# DUF6894 domain-containing protein (Sphingomonas): antibody Fv design log

Target, DUF6894 domain-containing protein from Sphingomonas; its residues are written without a prefix: MQRYRFQFGDVGGFAGETLESDHSSGEDAMCDAARTAAEMLKEQAQAGPGLNGFTITIVGPDGQAVGGIEVLIRGPSDRL

Starting design, an antibody Fv with heavy chain (H:) and light chain (L:), each numbered sequentially from its first residue: VH: EVKLVESGGDLVKPGGSLKLSCAASGFDFSKYLMSWVRQTPDKRLEWVATINYDGSEKYYPDSVKGRFTISRDNAKNTLYLQIDSLKSEDTAIYFCARPKQLRAFAYWGQGTSVTVSS VL: DIVMTQSPATLSVTPGDRVSLSCRASQTIHSRLHWYQQKSHESPRLLIKFATQLESGIPSRFSGSGSGSDFTLSINSVEPEDVGVYYCQNYEDDIWTFGGGTKLEIK

This is the structural model for those sequences.
């Protein structure tokens, strides 16, 4: 188990926060980050109108970037 | 500043009913999940209900499902808990709480006391 | 279906002691664990979110550690005002679950 950091970007109450979590691999850290992002999106939907995109950047034990999750919200008024 | 104030706790007999209220201020109540958490006499904490921002989704543990009904009036900034078919096990202090990101309870009221006694 | 088990049930300490309170989940919850303090006749107060993140306004003598299923709340120098009951809490799949609590007392 090694220490990973989840760095939250954009709006969502956690903007600018960093959380730590221990995982056996970068792949396991990415899976947990994906689950965290899914739960945060559900929280926004349950908290009412005004969905906002956000990011989670995963940083490994040596400060190296492992990957990231980006949630993008597109408005309903696009002419496509 | 977030403020939550519960009321409506009482001494009631088994089989009775009670409606608790929570007055909310200091935030836009209509944009938040709200929850009820109770504390039994042995000091255990137990989540009992959650409602989404417009009241269209309600969540309960199996232990209270069918007897408890959470509701909200966003025009009055008020959260409610209807408790029917009261049992001695429902004796507790009932707190109004607002979940924060990742479902921590960052804001709590002072609680209202419900005693079920024959 | 997650069960949170806290130990010990009661911990008696002397001011200045370093103490550790344990919380164990029945399955992995990664870091989805929060800690609360409840002083006598008060509402619970959020101390630590997401296993390790100290809530704003909480004294730095409190810290959290652990991931997976085993978690620890530490107080590096207990003060008399720290007397109370400490709870861990998890959220998973629309269910909020609390541990049974650890009572912290001063000898």
């Amino acid at each position: 188990m090694q220490r990973y950091r989840f760095q939250f970007g954009d709006v969502g109450g956690f903007a600018g926060e960093t959380l730590e979590s221990d995982h056996s691999s970068g792949e396991d850290a990415m899976c947990d980050a994906a689950r965290t992002a899914a739960e945060m999106l559900k929280e926004q939907a349950q908290a009412g109108p005004g969905l906002n995109g956000f990011t989670i950047t995963i940083v490994g034990p040596d400060g190296q970037a492992v990957g990231g999750i980006e949630v993008l919200i597109r408005g309903p008024s696009d002419r496509l | 500043e977030v403020k939550l104030v519960e009321s409506g706790g009482d001494l009631v007999k088994p089989g009775g009913s009670l409606k608790l209220s929570c007055a909310a201020s200091g935030f836009d109540f209509s944009k938040y999940l709200m929850s009820w958490v109770r504390q039994t006499p042995d000091k255990r904490l137990e989540w009992v209900a959650t409602i989404n921002y417009d009241g269209s989704e309600k969540y309960y543990p199996d232990s209270v499902k069918g007897r408890f009904t959470i509701s909200r009036d966003n025009a009055k900034n008020t959260l409610y808990l209807q408790i029917d078919s009261l049992k001695s096990e429902d004796t507790a202090i009932y707190f109004c709480a607002r979940p924060k990101q990742l479902r921590a309870f960052a804001y709590w009221g002072q609680g209202t006391s419900v005693t079920v006694s024959s | 279906d997650i069960v949170m088990t806290q130990s010990p049930a009661t911990l008696s300490v002397t001011p200045g002691d370093r103490v550790s309170l344990s919380c164990r989940a029945s399955q992995t919850i990664h870091s989805r664990l929060h800690w609360y303090q409840q002083k006598s006749h008060e509402s619970p107060r959020l101390l630590i979110k997401f296993a390790t993140q100290l809530e704003s306004g909480i004294p730095s003598r409190f810290s959290g550690s652990g991931s997976g299923s085993d978690f620890t709340l530490s107080i590096n120098s207990v003060e008399p005002e720290d007397v109370g009951v400490y709870y861990c809490q998890n959220y998973e799949d629309d269910i909020w679950t609390f541990g049974g609590g650890t009572k912290l007392e001063i000898k």

Every structure and every binding outcome on this page is the output of a computational prediction model; none has been measured.

## H:Q101->H/H:L102->H/L:R32->E

According to the prediction, the H:Q101->H/H:L102->H/L:R32->E variant binds the target far worse than the running best, which here is the starting design. The starting design stays.

Before the edits, H:L102 in CDR-H3 packs against the target's M40, while its backbone hydrogen-bonds to E43. H:Q101, next to it, makes only marginal contact. In CDR-L1, L:R32 forms a salt bridge with D32 and lies against R35. The variant has no trustworthy pose, so its new contacts can't be read. One likely problem is charge: L:E32 would put an acid where an arginine was pairing with the acidic D32. The three edits arrive together, so the blame can't be divided.

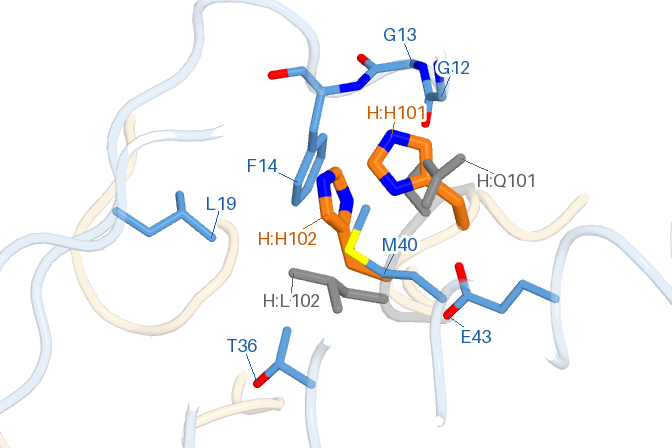
H:L102->H and H:Q101->H laid onto the earlier design's pose, near the target's F14, M40 and E43; old side chains are gray, new ones orange and target residues blue. Throughout, dashed lines are the polar contacts of just the one model drawn; the text follows the consensus of the predictions, so the two can differ.

## H:Q101->R/L:E92->D/L:D93->W

Against the running best, H:Q101->R/L:E92->D/L:D93->W is predicted to leave a better binder. All three edits carry forward.

H:R101 gains a salt bridge with the target's E17. In CDR-L3, L:D92 keeps the salt bridge with R35 that L:E92 made. L:D93 gives up its own salt bridge with R35, and L:W93 instead packs across R35, A38, E39 and K42. A broad aromatic side chain probably covers more of this helix than a short acid can. Nearby, L:R32 picks up a salt bridge with E39 as H:R103 loses one. The trial doesn't show which edit matters most.

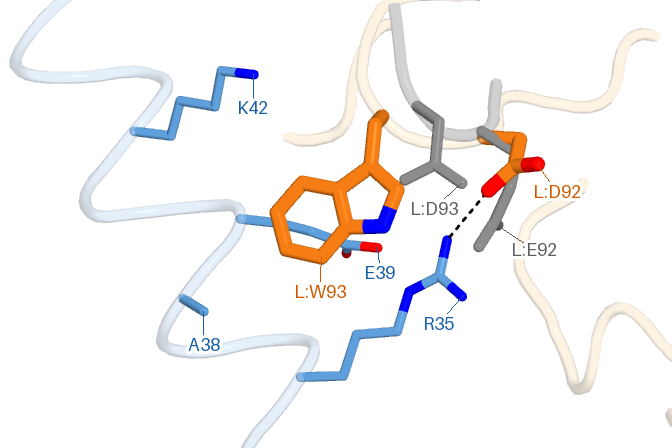
L:D93->W and L:E92->D beside the target's R35, A38, E39 and K42.

## H:R103->Y/L:D92->E

Affinity annotation (H:R103->Y/L:D92->E), predicted: decline from the running best. Neither edit is kept.

H:R103, in CDR-H3, has a salt bridge with the target's E43 and a hydrogen bond to Q46, although K42 is a like charge close by. H:Y103 still packs on E43 and hydrogen-bonds to Q46, and its backbone now bonds to E43, but the salt bridge is gone. Tyrosine is neutral, which may be the cost. L:E92 keeps the salt bridge with R35, so that swap looks milder on contacts. L:R32 also loses its contacts with T36 and E39, and the pair of edits can't be separated.

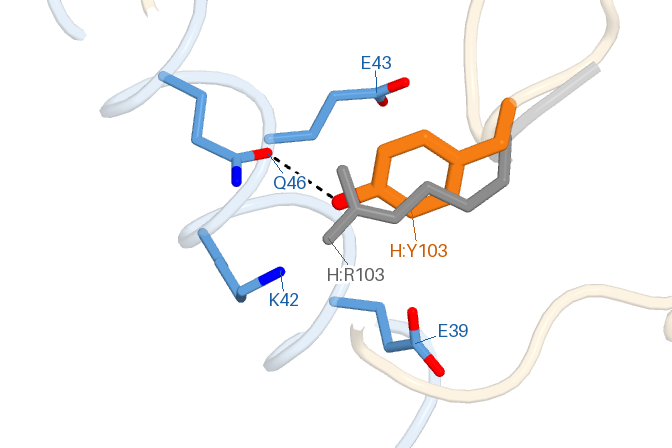
H:R103->Y near the target's E39, K42, E43 and Q46.

## L:R32->N

L:R32->N is worth a look, because it is predicted to impair binding severely. The running best keeps its arginine.

This is a single edit, so the predicted loss belongs to this position. In the running best, L:R32 forms salt bridges with the target's D32 and E39, hydrogen-bonds to T36 and packs on R35 and E39. Asparagine is shorter and uncharged, so it probably can't replace those two charge pairs. No reliable pose comes out for the variant, and what L:N32 does instead is unknown.

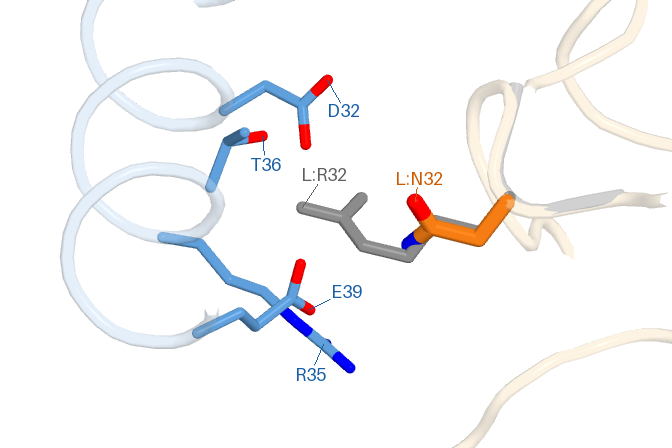
L:R32->N laid onto the earlier design's pose, near the target's D32, R35, T36 and E39.

## H:R103->K/L:S31->A

Taken together, H:R103->K/L:S31->A may well bind the target more tightly than the running best, by the model's prediction. Both edits carry forward.

H:K103 keeps the salt bridge with the target's E43 and the hydrogen bond to Q46, and its backbone now also bonds to E43. Lysine preserves the positive charge, which probably explains why this swap is tolerated. In CDR-L1, L:S31 gives up hydrogen bonds to the backbone of E20 and to S21, while L:A31 packs on L19 instead. Those lost bonds evidently don't decide the predicted result, but whether alanine helps or merely does no harm stays open.

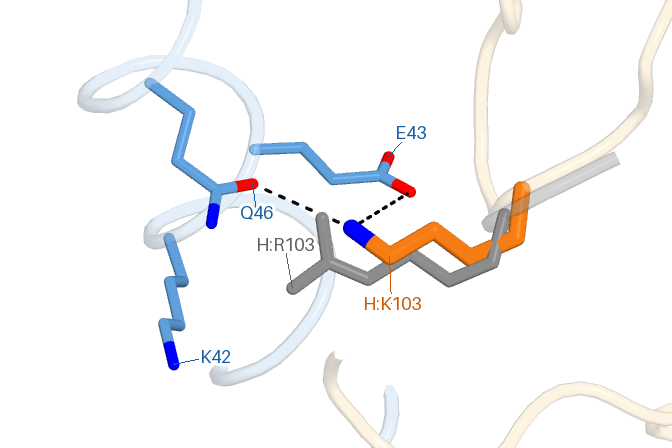
H:R103->K near the target's K42, E43 and Q46.

## H:Y53->R/H:R101->I/L:R32->F

H:Y53->R/H:R101->I/L:R32->F / the target: strongly unfavorable, as predicted. All three edits are dropped.

H:Y53, in CDR-H2, pairs backbone to backbone with the target's Q46 and packs along Q46, A47, G48 and P49. H:R101 has salt bridges with D10 and E17, and L:R32 has its own with D32 and E39. The variant yields no dependable pose. Isoleucine and phenylalanine carry no charge, so the salt bridges at both arginine positions would be lost, a plausible part of the damage. How much H:R53 adds can't be told.

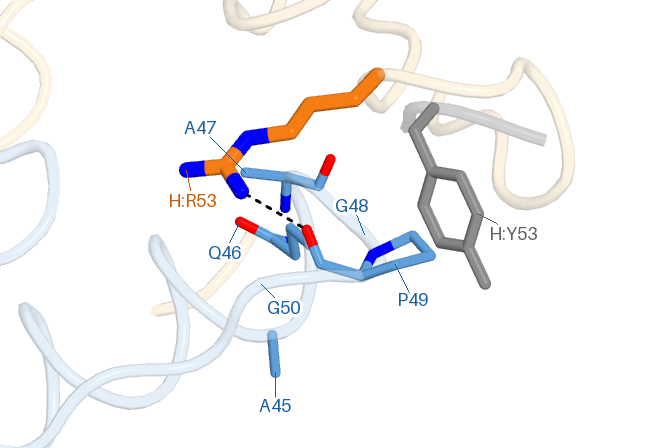
H:Y53->R near the target's Q46, A47, G48 and P49.

## H:Y53->V/L:R32->H/L:W93->R

According to the prediction, the H:Y53->V/L:R32->H/L:W93->R variant binds the target far worse than the running best, which stays unchanged.

This time the pose can be read, and it shows losses at all three sites. H:V53 still packs on the target's Q46 and A47, but contact with G48 and P49 disappears, as does the backbone pairing with Q46. L:H32 retains only a hydrogen bond to D32. L:R93 grazes E39 where L:W93 had packed on R35, A38 and E39. Valine is much smaller than tyrosine, which likely accounts for the shrunken contact at H:53. Elsewhere, H:L102 comes away from M40 and E39.

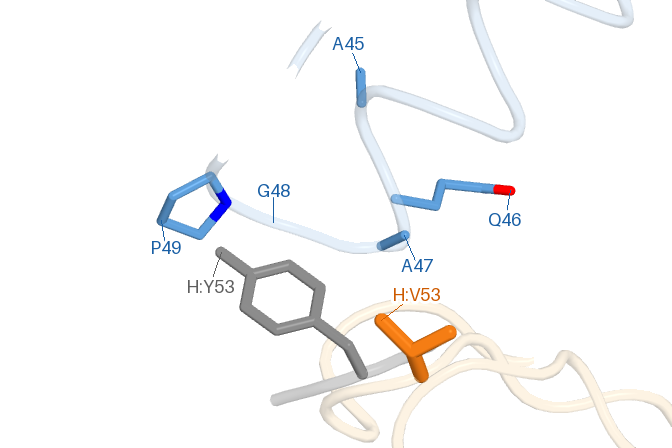
H:Y53->V near the target's Q46, A47, G48 and P49.

## H:K31->N

Against the running best, H:K31->N is predicted to leave a poorer binder. The lysine stays.

H:K31, in CDR-H1, sits at the edge of the interface and only just reaches the target's A47. H:N31 is equally marginal, touching A47, G48 and P49, and the neighboring H:Y32 even gains a backbone pairing with A47. The local contacts therefore don't explain the decline. Across the interface, L:R32 loses its hydrogen bond to T36 and its packing on E39, which may be related, but the link is uncertain.

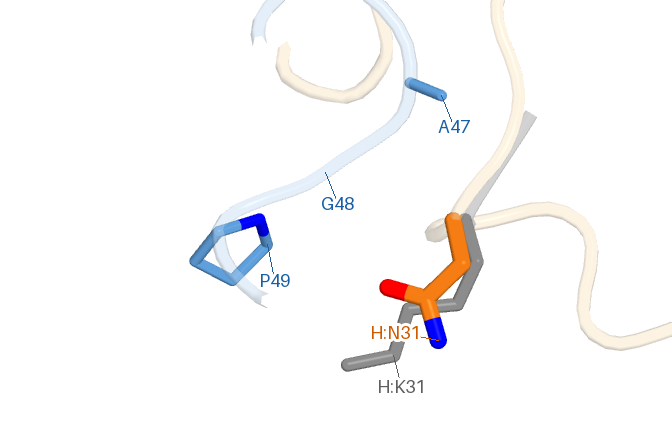
H:K31->N near the target's A47, G48 and P49.

## H:R101->G

Affinity annotation (H:R101->G), predicted: decline from the running best. The arginine is retained.

H:R101, in CDR-H3, has salt bridges with the target's D10 and E17 and packs on M40. Glycine has no side chain to reach any of them, which is the likely reason for the loss. H:G101 does gain a backbone hydrogen bond to E43, but next door H:K103 loses its salt bridge with that same residue. As a single edit, this indicates that the model values a side chain here.

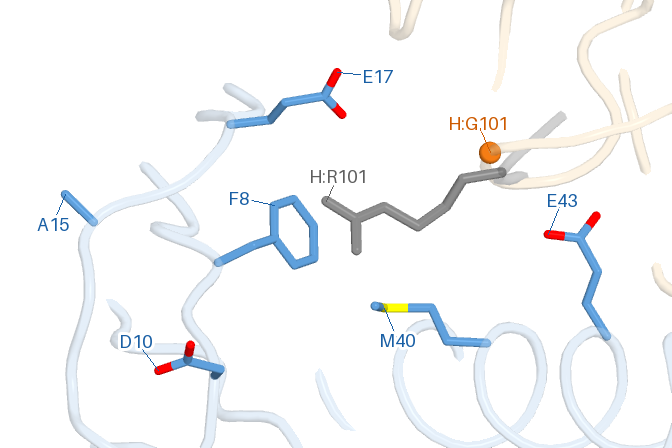
H:R101->G near the target's D10, E17, M40 and E43.

## H:Y32->H

H:Y32->H is worth a look, because it is predicted to improve binding to the target. The histidine carries forward.

The edit stands alone, so the predicted gain is its own, yet the contacts don't account for it. In CDR-H1, H:Y32 makes only slight contact with the target's A47, and H:H32 does the same. The one listed change is far off in the light chain, where the side chain of L:Q53 gains a hydrogen bond to the backbone of T18.

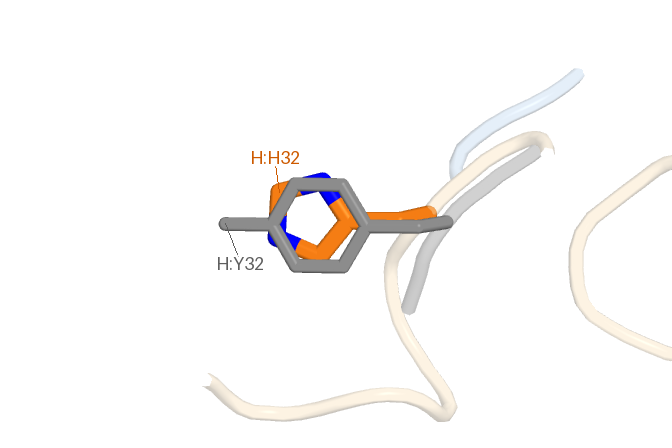
H:Y32->H, with no target residue close enough to be drawn.

## H:R101->Q/H:K103->R/L:W96->V

Taken together, H:R101->Q/H:K103->R/L:W96->V may well bind the target more tightly than the running best, again as a prediction. All three edits carry forward.

H:R101 enters with a salt bridge to the target's E17 and packing on M40. H:Q101 hydrogen-bonds to E17 and to the backbone of G13, and packs on G13 and F14. Being polar but uncharged, glutamine probably suits this mixed surface. H:R103 keeps the salt bridge with E43 and adds a hydrogen bond to Q46. H:L102 and L:F50 both gain packing on F14. L:W96, in CDR-L3, has no lasting contact with the target, and nor does L:V96. The gain belongs to the set.

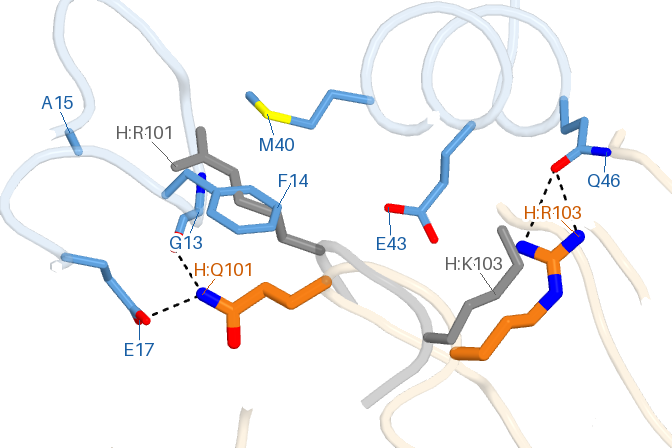
H:R101->Q and H:K103->R near the target's G13, F14, E17, E43 and Q46.

## L:T52->K/L:D92->H

L:T52->K/L:D92->H / the target: strongly unfavorable, as predicted. The running best stands.

In CDR-L2, L:T52 makes slight contact with the target's E20, and L:K52 does no more. The clearer change is in CDR-L3, where the salt bridge between L:D92 and R35 becomes a hydrogen bond from L:H92. Losing the acid that balances R35 probably hurts. On the heavy chain, H:Y53 no longer packs on Q46, and H:Q101 loses its contacts with G13. The two edits aren't separated.

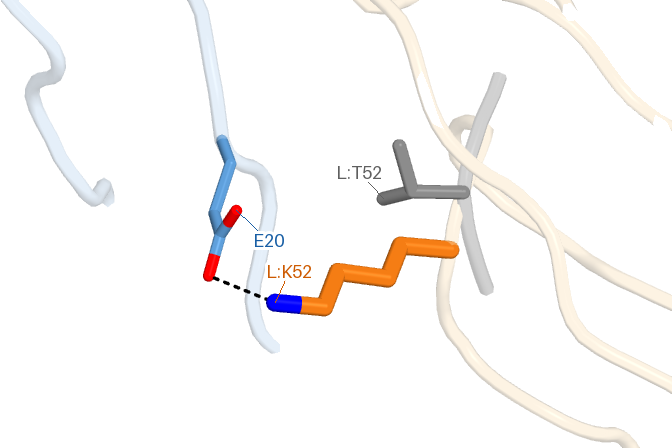
L:T52->K near the target's E20.

## H:S30->D/H:K100->Q/H:Q101->R

According to the prediction, the H:S30->D/H:K100->Q/H:Q101->R variant binds the target about as well as the running best. Nothing is carried forward.

H:D30 and H:Q100 make the same marginal contacts as the residues they replace, with the target's A47 and E43 respectively. H:R101 trades the hydrogen bonds and packing of H:Q101 for a salt bridge with E17. H:L102 and L:F50 lose F14, while H:L33 gains A47 and L:A31 gains L19. The charge pair with E17 perhaps offsets the lost polar contacts.

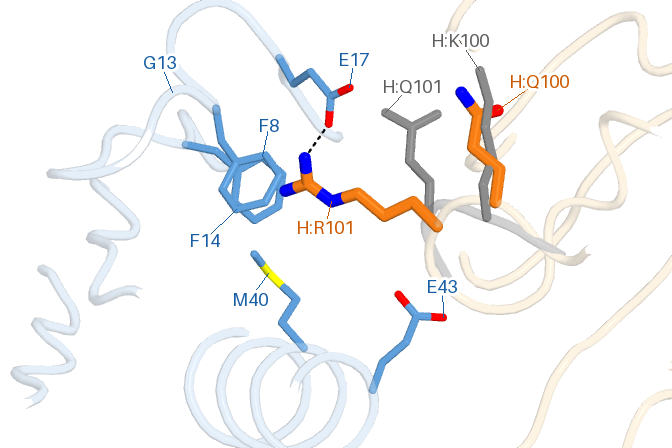
H:Q101->R and H:K100->Q near the target's G13, F14, E17 and E43.

## H:Q101->W/H:L102->R

Against the running best, H:Q101->W/H:L102->R is predicted to leave a poorer binder. Both edits are dropped.

On paper the new contacts look rich. H:W101 packs on the target's F8, F14, L19, T36, M40 and E43, while H:R102 forms a salt bridge with E39 and a hydrogen bond to T36. But H:R103 loses its backbone hydrogen bond to E43, L:K49 its salt bridge with E17 and L:Q53 its packing on T18. The bulk of tryptophan may be what disturbs these neighbors. More contact at one spot doesn't guarantee a better predicted binder.

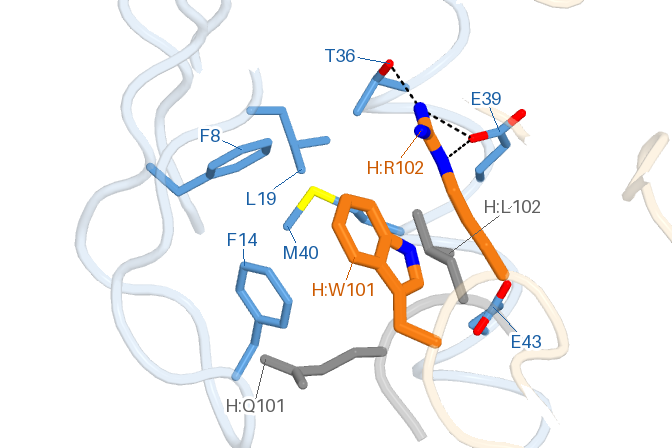
H:Q101->W and H:L102->R near the target's F14, T36, E39, M40 and E43.

## H:K100->E/H:L102->Q

Affinity annotation (H:K100->E/H:L102->Q), predicted: steep decline from the running best, which is kept.

H:L102 packs on the target's F14, E39, M40 and E43. H:Q102 keeps the backbone hydrogen bond to E43 and adds one to E39, but the packing is gone. A polar side chain is probably a poor match for the greasy F14 and M40. H:K100 only brushes E43, and H:E100 has no stable contact at all. H:Q101 also loses G13 and F14. The shares of the two edits remain unknown.

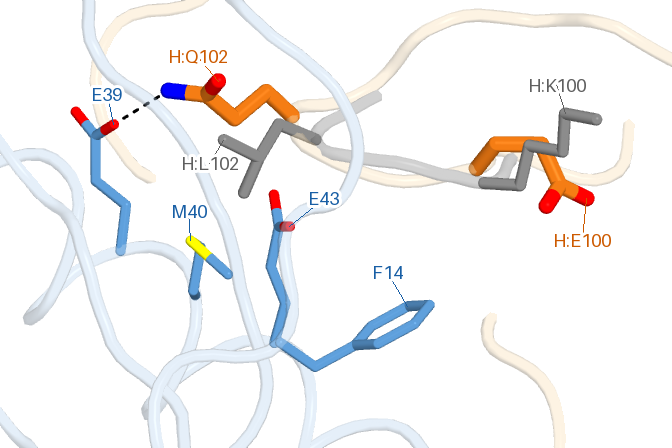
H:L102->Q and H:K100->E near the target's F14, E39, M40 and E43.

## H:K100->Q/H:Q101->R/L:H30->Y

H:K100->Q/H:Q101->R/L:H30->Y is worth a look, because it is predicted to leave binding to the target about where it was. The running best is unchanged.

In CDR-L1, L:H30 packs on the target's H23 and D32. L:Y30 keeps both and adds packing and a hydrogen bond with D28. H:R101 again swaps the contacts of H:Q101 for a salt bridge with E17, and H:L102 and L:F50 again lose F14. Gains and losses may simply cancel.

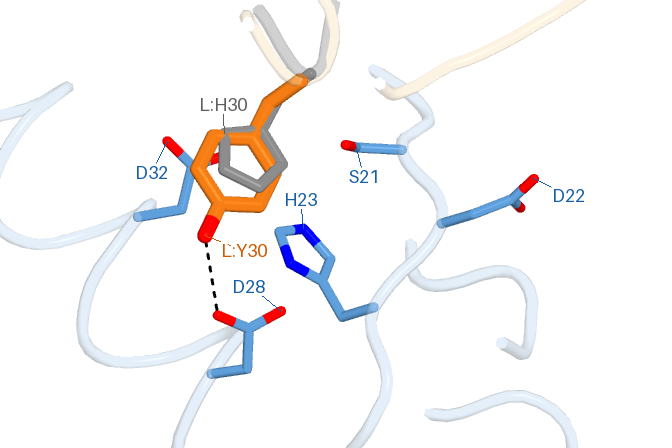
L:H30->Y near the target's H23, D28 and D32.

## H:Y53->M/L:D94->L

Taken together, H:Y53->M/L:D94->L may well bind the target far less tightly than the running best, according to the model. Neither edit is kept.

H:Y53 holds the stretch from Q46 to P49, as before. L:D94, in CDR-L3, has a salt bridge with the target's K42 and a hydrogen bond to Q46. Leucine can make neither, a likely contributor to the loss. The variant's pose is too uncertain to show what H:M53 does.

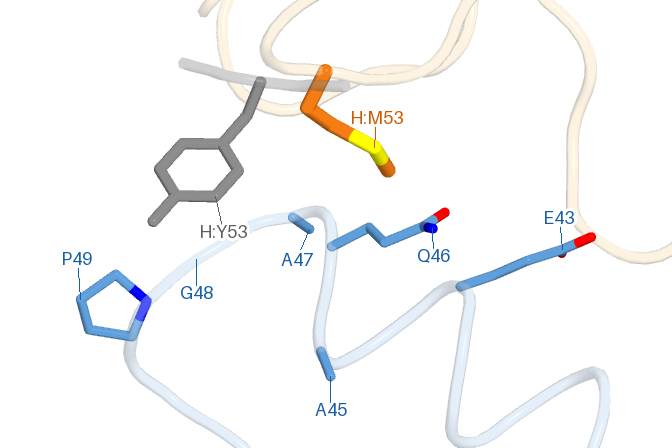
H:Y53->M near the target's Q46, A47, G48 and P49.

## Overall best

The best design overall is the one formed by H:R101->Q/H:K103->R/L:W96->V, and it is predicted to bind far better than the start. H:101 and H:103 have returned to their original residues, so the net edits are H:Y32->H, L:S31->A, L:E92->D, L:D93->W and L:W96->V.

Final design, heavy and light chains: VH: EVKLVESGGDLVKPGGSLKLSCAASGFDFSKHLMSWVRQTPDKRLEWVATINYDGSEKYYPDSVKGRFTISRDNAKNTLYLQIDSLKSEDTAIYFCARPKQLRAFAYWGQGTSVTVSS VL: DIVMTQSPATLSVTPGDRVSLSCRASQTIHARLHWYQQKSHESPRLLIKFATQLESGIPSRFSGSGSGSDFTLSINSVEPEDVGVYYCQNYDWDIVTFGGGTKLEIK

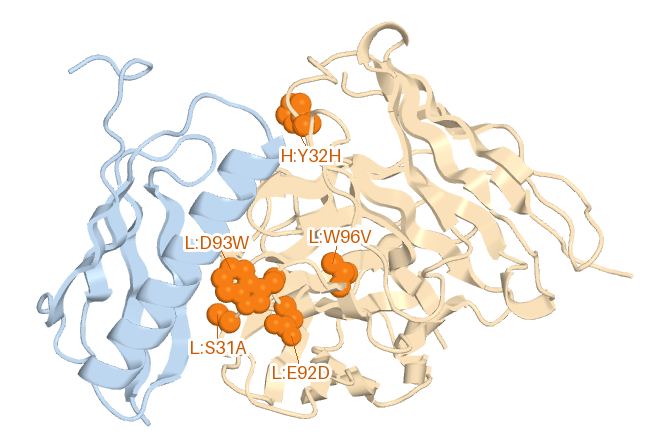
The whole final complex, with the target in pale blue, the binder in pale orange and the side chains that differ from the start as orange spheres.

## What this target wants from a binder

The predictions favor a binder that matches the charges along the target's helix. The firmest case is L:32, where arginine faces D32 and E39. Asparagine alone is predicted to be severely damaging, and glutamate, phenylalanine and histidine all appear in variants that fare far worse. At H:103 a positive charge facing E43 is favored: both arginine and lysine appear in improved designs, while tyrosine appears in a poorer one. L:92 favors an acid for R35, and L:94 probably does for K42, though the swaps away from acid were never tried alone.

Packing matters too. H:Y53 covers Q46 to P49, and arginine, valine and methionine there all belong to variants that fare far worse. H:L102 sits against F14 and M40, and histidine, arginine and glutamine there all come with losses. Keeping both residues is the cautious reading, since neither was tested singly. Tryptophan at L:93 arrives with a gain and suits the surface from R35 to K42.

H:101 is more flexible. Glutamine and arginine both work near E17, while glycine alone is predicted to be worse, and large or greasy replacements appear only in losing sets. At the edge, H:32 favors histidine and H:31 favors lysine over asparagine, for reasons the contacts don't show.

What to avoid, then, is removing or reversing a paired charge, putting polar groups against F14 and M40, shrinking H:Y53, and judging an edit by its number of new contacts alone.